# Fitting a nanobody to ribosomal protein uS10

How does a binder engage a surface where exposed backbone, hydrophobic side chains and positive charges lie side by side? This site on the bacterial small ribosomal subunit protein uS10 posed that problem, with a proline-rich loop flanked by a helix and strands.

Target sequence: MTEQKAKSSKTSSEEAKKQKELTEIKIKLKSYDSRLLDQSVKKIFEIVKETGSKFCGPIPLPTKKEVFTIIRSPHVDKASREQFERRTHKRLIIIKNLKNETIQKLKRFVIPSGVELRIYL

Starting nanobody: QVQLQESGGGLVQAGGSLRLSCAASGSSISNYDMGWYRQAPGKEREFVAAIYIGGTTYYRDSVKGRFTISRDNAKNTVYLQMNSLKPEDTAVYYCAAASISGGGYSEYWGQGTQVTVSS

Here is the predicted structure of the unmutated complex.
């Protein structure tokens, strides 16, 4: 959506220059499940390699750690208290020399429900 | 497997410069995307800079123009040149190596080196 809006607002001579600049995108992936995250990154890597765009990364972004304390009993007994942690794993990918075929296959790629993906220019 | 050891940290006055080194052993850094991260007390670790296998670099906005990441494959070492240092740059700096292959994603971390910027 954002990428289409940017394309539609540009003039012809600037479009040639901006199309060269728009052949690079950044993808940030997040998941609570590091295995699911890395499987998704590997699938993106394979799509990019297959279609001839240039794959840079992934690099790890710092893991976010959250700690929660839960009380299982309504009587608020200290023995009933538990601690849980949740880790948000993150990866950053840069795709360069972005081919149209790469874009089309990435649009059709189904991202697992436990993985969040954001695209940046 | 690669092992990473940072060095070059220390105390420096605001406006000064410092060069961090990340010496790698056990494997060639030519096979890895390399990065620098930092963590100030009580804060989450944050990304600083990366240099990819192909030479492309990427920087956190707050250090762009002041910091330069580079690699020397012959010395198996990655550098972070830090110029125009600010007190806000005070942190433990970590080197990391990452790769993806048919076997999946791997990442390796150094022990960290302290950088302290005094006013």
């Amino acid at each position: 959506m954002t990428e289409q809006k940017a394309k539609s607002s540009k003039t012809s001579s600037e479009e040639a220059k901006k199309q060269k600049e728009l052949t690079e995108i950044k993808i940030k992936l997040k998941s609570y499940d590091s295995r699911l995250l890395d499987q998704s990154v590997k699938k993106i890597f394979e799509i990019v390699k297959e279609t001839g765009s240039k794959f840079c990364g992934p690099i790890p972004l710092p893991t976010k750690k959250e700690v929660f304390t839960i009380i299982r009993s309504p009587h608020v007994d200290k023995a009933s208290r538990e601690q849980f942690e949740r880790r948000t794993h993150k990866r950053l990918i840069i795709i360069k020399n972005l081919k149209n075929e790469t874009i089309q296959k990435l649009k059709r790629f189904v991202i697992p429900s436990g993985v969040e993906l954001r695209i940046y220019l | 497997q690669v092992q990473l050891q940072e060095s070059g940290g220390g105390l420096v006055q605001a406006g000064g410069s410092l060069r961090l080194s990340c010496a790698a052993s056990g494997s060639s850094i030519s096979n890895y995307d390399m990065g620098w991260y930092r963590q100030a007390p009580g804060k989450e670790r944050e990304f600083v800079a990366a240099i990819y296998i192909g030479g492309t670099t990427y920087y956190r906005d707050s250090v762009k123009g002041r910091f330069t990441i580079s690699r020397d494959n012959a010395k198996n070492t990655v550098y972070l040149q830090m110029n125009s240092l600010k007190p806000e740059d005070t942190a433990v700096y970590y080197c990391a190596a990452a790769s993806i292959s048919g076997g999946g994603y791997s990442e390796y971390w150094g022990q960290g080196t302290q950088v302290t910027v005094s006013s």

Structures and outcomes alike were in silico predictions, not measurements, with binding judged by a model's score for the interface. Numbering is sequential along each chain and follows no antibody scheme.

Initially, the binder's CDR1 and framework met the target loop from Gly57 to Pro62. CDR2 reached the strands, while CDR3 spanned the loop and helix. Each variant was made from, and compared with, the best design so far, called the incumbent.

## p.Asp33Asn + p.Ala98Thr + p.Ser101Asp

The combination p.Asp33Asn + p.Ala98Thr + p.Ser101Asp was superior by the score and became the incumbent. In CDR1, Asp33 had rested against target Gly57, and Asn33 added a hydrogen bond to that residue's backbone. In CDR3, Ala98 had only grazed the loop, whereas Thr98 hydrogen-bonded to the backbone of target Pro58 and contacted Pro60. Binder residue 101 stayed peripheral.

Unlike the side chains they replaced, asparagine and threonine can donate hydrogen bonds, which plausibly suited the exposed backbone. No single mutation could be credited.

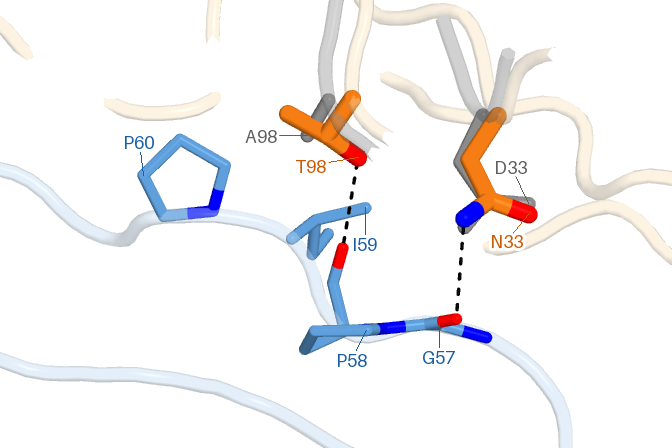
Mutations p.Asp33Asn and p.Ala98Thr beside target Gly57 to Pro60, with old side chains gray, new ones orange and target residues blue. These views use one predicted model apiece and draw its polar contacts as dashes; a bond that most other predictions lack is treated as absent in the text.

## p.Thr98Ser

With p.Thr98Ser came a superior score, and the mutation was carried forward. Serine kept the hydrogen bond to target Pro58 but gave up contact with Pro60. The hydroxyl therefore seemed the useful part, and threonine's extra methyl may have crowded the loop.

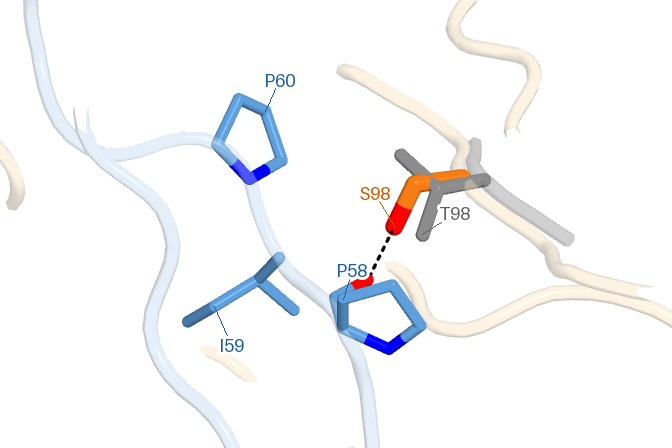
Mutation p.Thr98Ser beside target Pro58, Ile59 and Pro60.

## p.Tyr105Lys

The p.Tyr105Lys variant was far inferior by the score and was discarded. Tyr105 in CDR3 had lain against target Asp38, Pro58 and Arg91. The variant could not be placed reliably, so its contacts were unknown. Losing a broad ring and bringing a positive charge near target Arg91 were both possible causes.

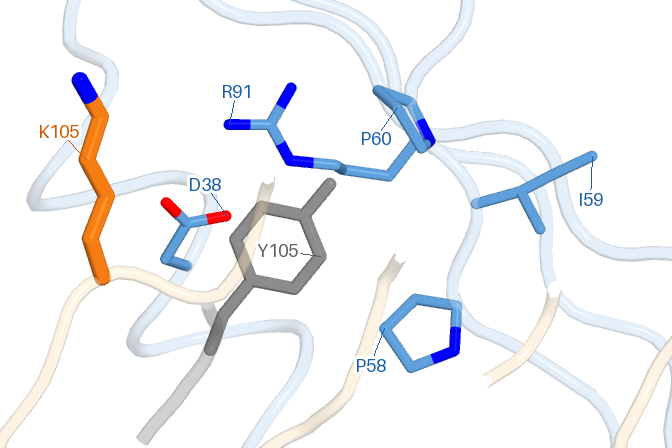
The p.Tyr105Lys variant laid onto the earlier design's pose, near target Asp38, Pro58 and Arg91.

## p.Ser98Ile

By the score, p.Ser98Ile was greatly inferior, so serine stayed. Isoleucine touched target Pro60 but had no hydroxyl for the Pro58 backbone. Farther along CDR3, Ile100 lost target Phe45 and Gly102 lost its hydrogen bond to target Lys42, suggesting that the added bulk displaced the binder's loop.

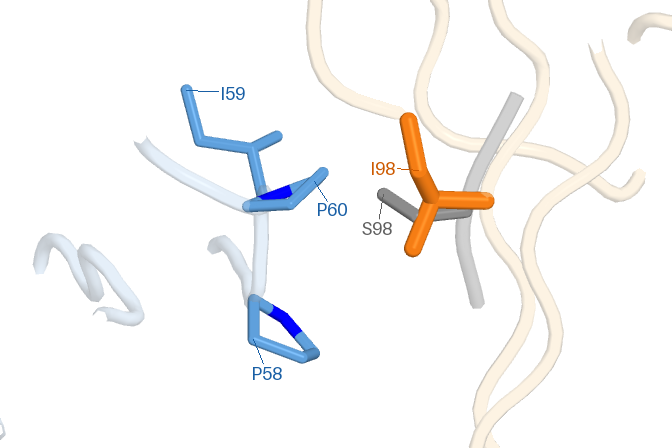
Mutation p.Ser98Ile with target Pro58, Ile59 and Pro60.

## p.Gly54Pro

The score was essentially unchanged by p.Gly54Pro, which was not kept. Gly54 in CDR2 had hardly reached target Lys54, while proline settled against it. The position apparently tolerated a more rigid backbone without profiting from the contact.

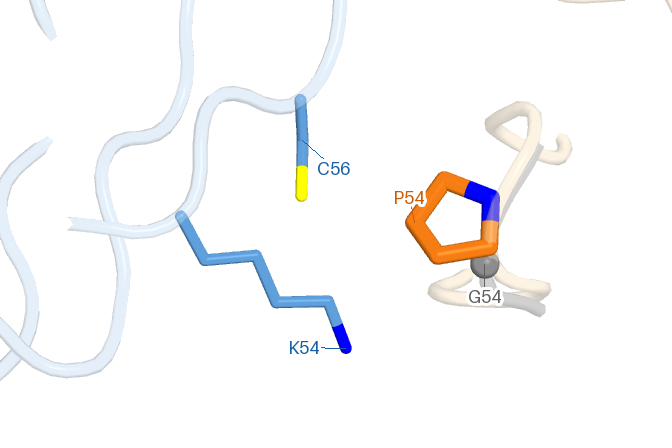
Mutation p.Gly54Pro near target Lys54 and Cys56.

## p.Asn33Tyr + p.Gly104Trp + p.Glu107Trp

Together, p.Asn33Tyr + p.Gly104Trp + p.Glu107Trp proved far inferior by the score and were dropped. In the incumbent, Asn33 had hydrogen-bonded to target Gly57, Gly104 had brushed target Lys42, and Glu107 had contacted target Pro60. No dependable arrangement emerged for the variant. Three large aromatics may have been too much to accommodate, though the blame could not be divided.

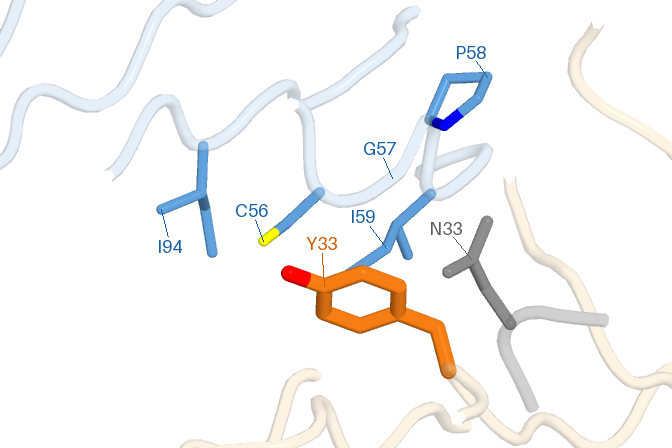
Mutation p.Asn33Tyr with target Cys56 to Ile59 and Ile94.

## p.Tyr52Leu + p.Gly54Asp + p.Ile100Ala

A much inferior score followed p.Tyr52Leu + p.Gly54Asp + p.Ile100Ala, and the incumbent stood. Tyr52 in CDR2 had covered target Cys56, Gly57, Ile59 and Ile94, of which leucine reached only Ile59. Ile100 in CDR3 had nestled among target Val41, Lys42, Phe45, Phe55 and Pro58, of which alanine retained only Pro58.

Binder Asp54 formed salt bridges with target Lys54 and Lys96. Lost hydrophobic burial may have outweighed any benefit from them.

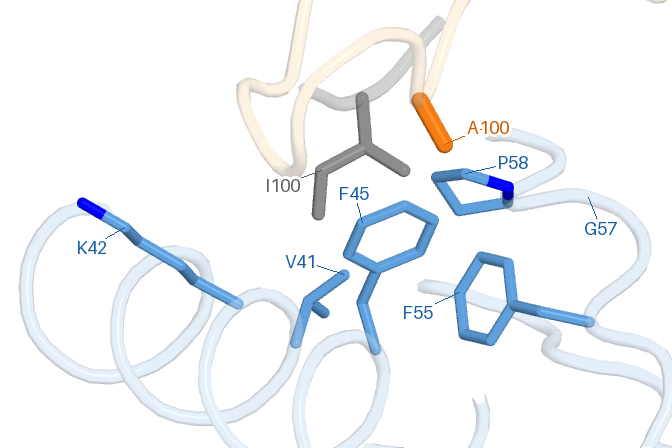
Mutation p.Ile100Ala among target Val41, Lys42, Phe45, Phe55 and Pro58.

## p.Thr56Asp

The p.Thr56Asp variant was superior by the score and took over as incumbent. Thr56 in CDR2 had hydrogen-bonded to target Lys96. Aspartate formed salt bridges with both target Lys54 and Lys96 and also leaned on Cys56. A carboxylate between two lysines probably complemented this positive patch better than a neutral hydroxyl had.

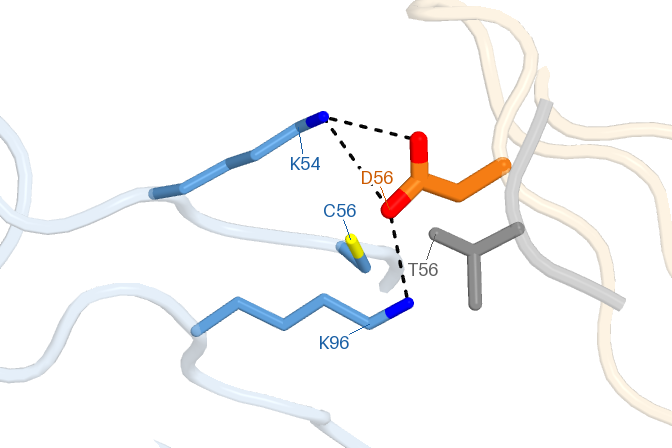
Mutation p.Thr56Asp with target Lys54, Cys56 and Lys96.

## p.Ala50Trp

Introducing p.Ala50Trp gave a far inferior score, so alanine remained. Ala50 in CDR2 had sat against target Ile59. Tryptophan reached target Pro60 too, but binder Asn33 lost a hydrogen bond it had been making to the target Pro58 backbone. The large ring probably disturbed an already close fit.

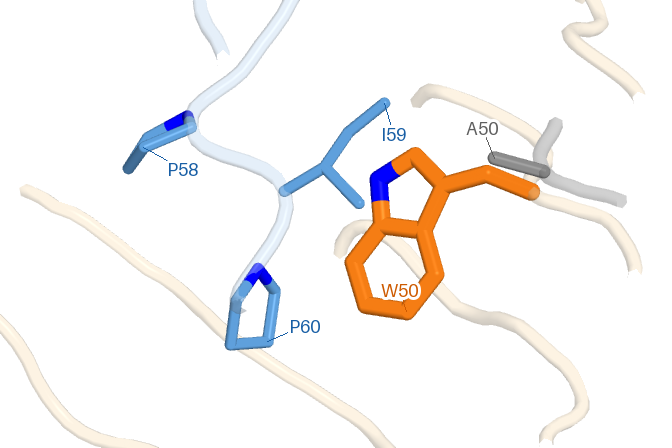
Mutation p.Ala50Trp beside target Pro58, Ile59 and Pro60.

## p.Tyr52Met + p.Asp56Tyr + p.Ser98Phe

The set p.Tyr52Met + p.Asp56Tyr + p.Ser98Phe was greatly inferior by the score and was rejected. Met52 kept target Cys56 and Ile59 but not Gly57 or Ile94. Binder Tyr56 touched the two target lysines without salt bridges. Phe98 spread over target Pro58 to Pro60, while the hydrogen bonds from binder positions 33 and 98 to Pro58 vanished. Trading polar pairings for bulk was a likely cost, although no mutation was isolated.

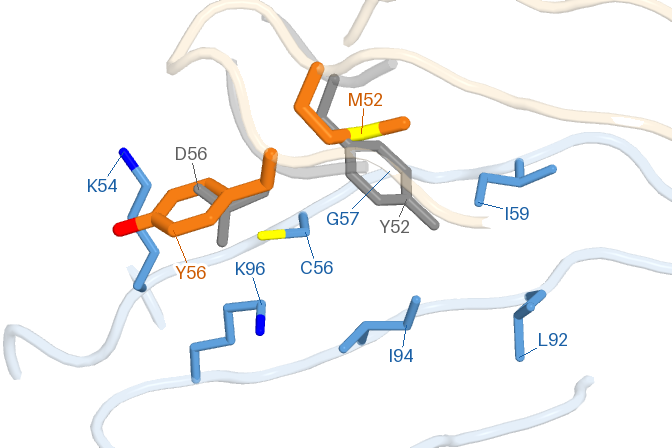
Mutations p.Tyr52Met and p.Asp56Tyr near target Lys54, Cys56, Ile59, Ile94 and Lys96.

## p.Tyr52Leu

Alone, p.Tyr52Leu scored about level with the incumbent and was not adopted. Leucine again touched only target Ile59, so tyrosine's wider footprint appeared dispensable. This shifted suspicion for the earlier leucine-containing triple toward its other mutations, particularly p.Ile100Ala, although the incumbent had since changed.

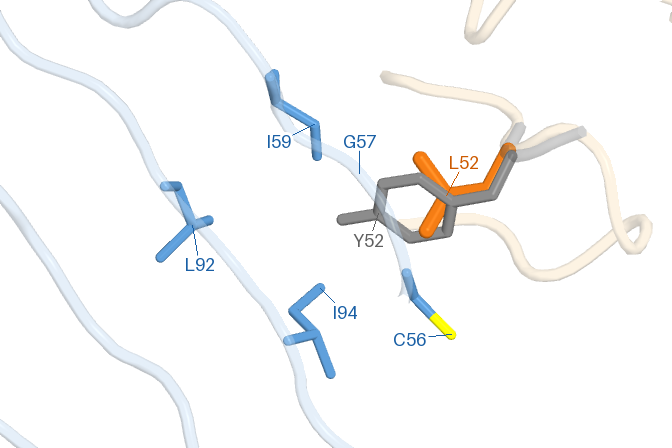
Mutation p.Tyr52Leu with target Cys56, Gly57, Ile59 and Ile94.

## p.Tyr58Trp + p.Ile100Val + p.Gly102Trp

By the score, p.Tyr58Trp + p.Ile100Val + p.Gly102Trp was inferior, and the incumbent held. Tyr58 in CDR2 had contacted target Lys26, Leu92 and Ile94, whereas tryptophan met Leu61 and Leu92. Val100 preserved isoleucine's partners and added target Phe55. Trp102 kept the backbone hydrogen bond to target Lys42 and gained Phe45 and Glu46.

Meanwhile, binder Asp56 no longer pressed against target Cys56 and Lys96. Disturbance in CDR2 may have outweighed the new CDR3 contacts, but the cause remained unresolved.

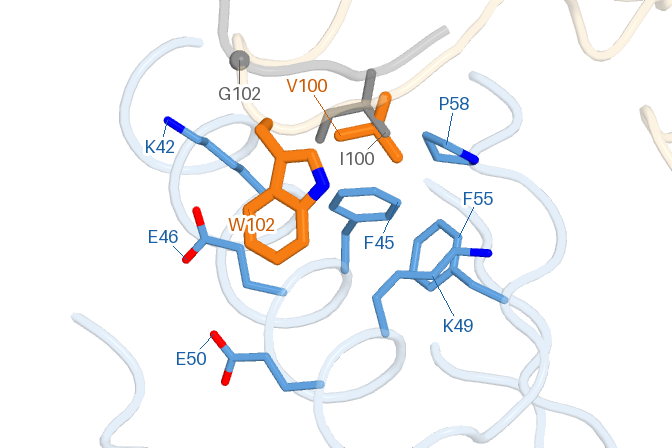
Mutations p.Ile100Val and p.Gly102Trp near target Lys42, Phe45, Glu46, Phe55 and Pro58.

## p.Tyr58Leu

The p.Tyr58Leu variant was comparable by the score, and tyrosine stayed. Leucine held on to target Ile94 while letting go of Lys26 and Leu92. A smaller hydrophobic contact with the strands seemed sufficient.

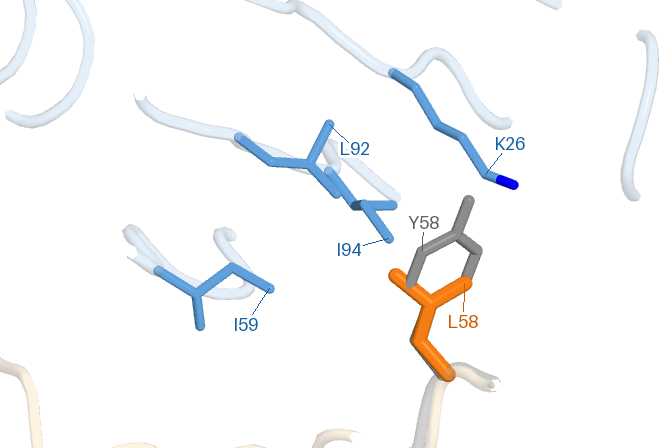
Mutation p.Tyr58Leu with target Lys26, Ile59, Leu92 and Ile94.

## p.Tyr52His

The score placed p.Tyr52His as far inferior, and it was set aside. Histidine kept target Cys56 and Ile59, lost Ile94 and hydrogen-bonded to the Gly57 backbone. Binder Asn33 lost its bond to target Pro58, but that had also happened with the tolerated leucine, so contacts alone did not explain the result. Burying a polar imidazole beside target Ile59 may have cost more in lost hydration than the new bond repaid.

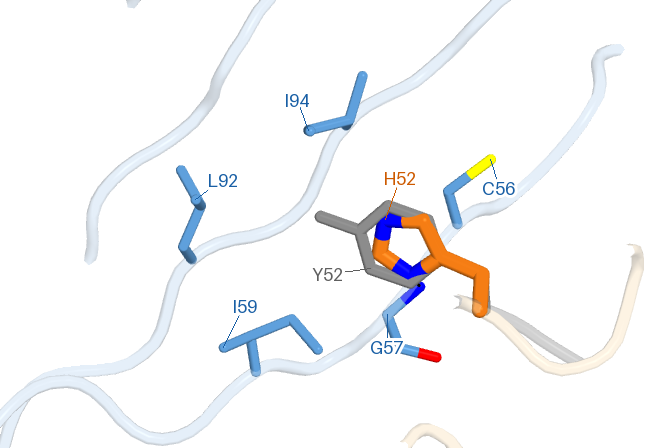
Mutation p.Tyr52His beside target Cys56, Gly57, Ile59 and Ile94.

## p.Tyr52Phe + p.Ser98Leu + p.Asp101Ser

Combining p.Tyr52Phe + p.Ser98Leu + p.Asp101Ser produced a much inferior score, and none was retained. Phe52 reproduced tyrosine's contacts, and binder residue 101 lost only a glancing touch with target Lys42. Leu98 exchanged the hydrogen bond to target Pro58 for contact with Pro60, making it the likeliest, though unproven, cause.

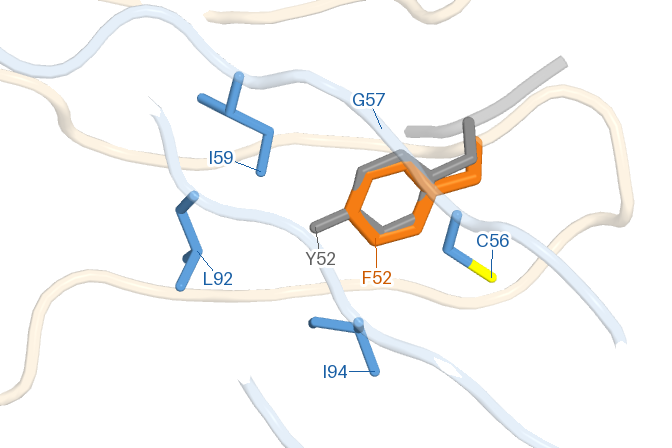
Mutation p.Tyr52Phe near target Cys56, Gly57, Ile59 and Ile94.

## p.Ser98Val

The p.Ser98Val variant was far inferior by the score and was discarded. Valine touched target Pro60, but binder positions 33 and 98 both lost their hydrogen bonds to target Pro58. Valine is close in size to the threonine of an earlier incumbent, which suggested that the missing hydroxyl mattered beyond bulk alone.

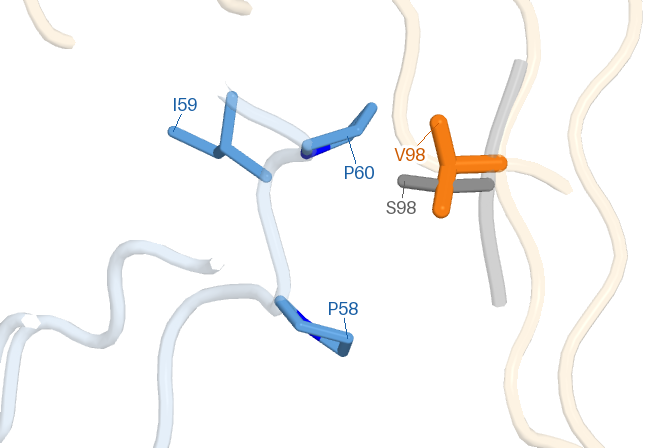
Mutation p.Ser98Val with target Pro58, Ile59 and Pro60.

## p.Ala50Leu

With p.Ala50Leu the score was greatly inferior, leaving the incumbent in place. Leucine contacted target Ile59 as alanine had, but framework Phe47 lost that same partner and binder Asn33 lost its bond to target Pro58. As with tryptophan, the space seemed too tight for a larger side chain.

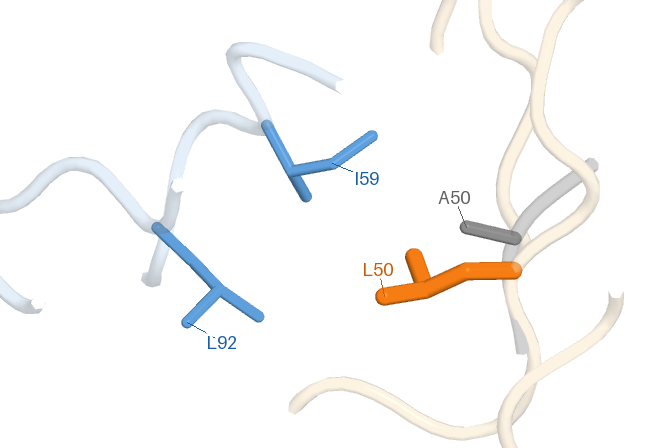
Mutation p.Ala50Leu beside target Ile59 and Leu92.

## p.Gly102Val

Little changed in the score with p.Gly102Val, so glycine remained. Both residues hydrogen-bonded to target Lys42 through the CDR3 backbone, which probably explained why the added side chain hardly mattered.

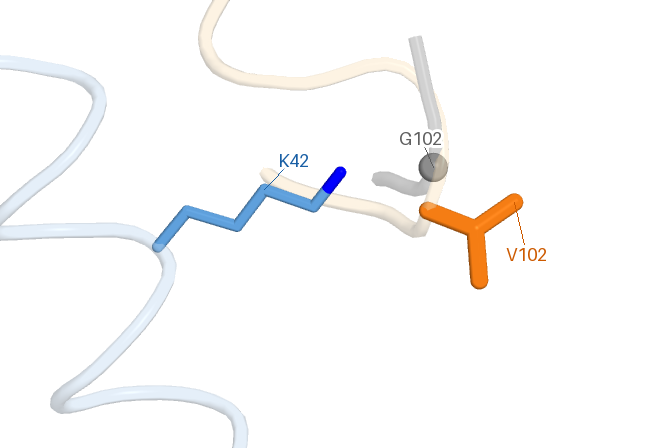
Mutation p.Gly102Val near target Lys42.

## The resulting design

The best design carried p.Asp33Asn + p.Thr56Asp + p.Ala98Ser + p.Ser101Asp. It was far superior to the start by the score, and its interface was predicted with confidence.

Final sequence: QVQLQESGGGLVQAGGSLRLSCAASGSSISNYNMGWYRQAPGKEREFVAAIYIGGDTYYRDSVKGRFTISRDNAKNTVYLQMNSLKPEDTAVYYCAASSIDGGGYSEYWGQGTQVTVSS

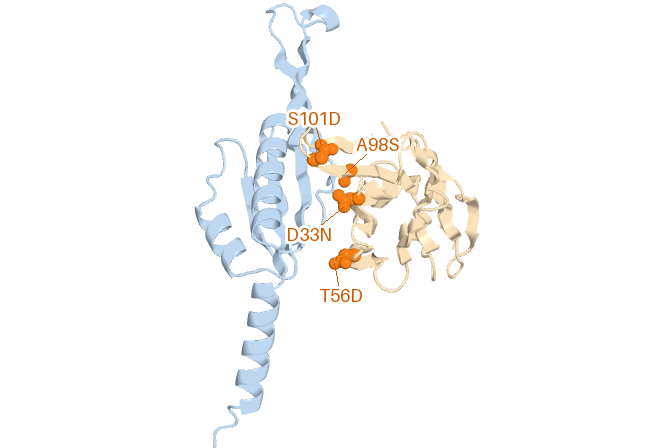
The whole final complex, with the target pale blue, the binder pale orange and side chains that differ from the start as orange spheres.

## What the predictions favored against uS10

Along the target loop, the predictions favored compact hydrogen-bonding side chains: binder Asn33 for the target Gly57 and Pro58 backbone and, with more direct evidence, Ser98 for Pro58. They also favored keeping binder Ala50 small against target Ile59. Framework Tyr37, Arg45, Phe47 and Trp109 lined the same loop but were never varied.

On the flanks, they favored an acidic side chain at binder position 56 between target Lys54 and Lys96, and the ring of Tyr105 beside target Arg91. A substantial hydrophobic residue at binder position 100 probably suited the target helix, though it was changed only in combinations. Binder positions 52 and 58 each accepted tyrosine or leucine, while 54 tolerated proline and 102 valine.

The changes predicted to weaken binding, and so the ones to avoid, were bulk at binder position 50, larger nonpolar side chains at 98, histidine at 52 and lysine at 105.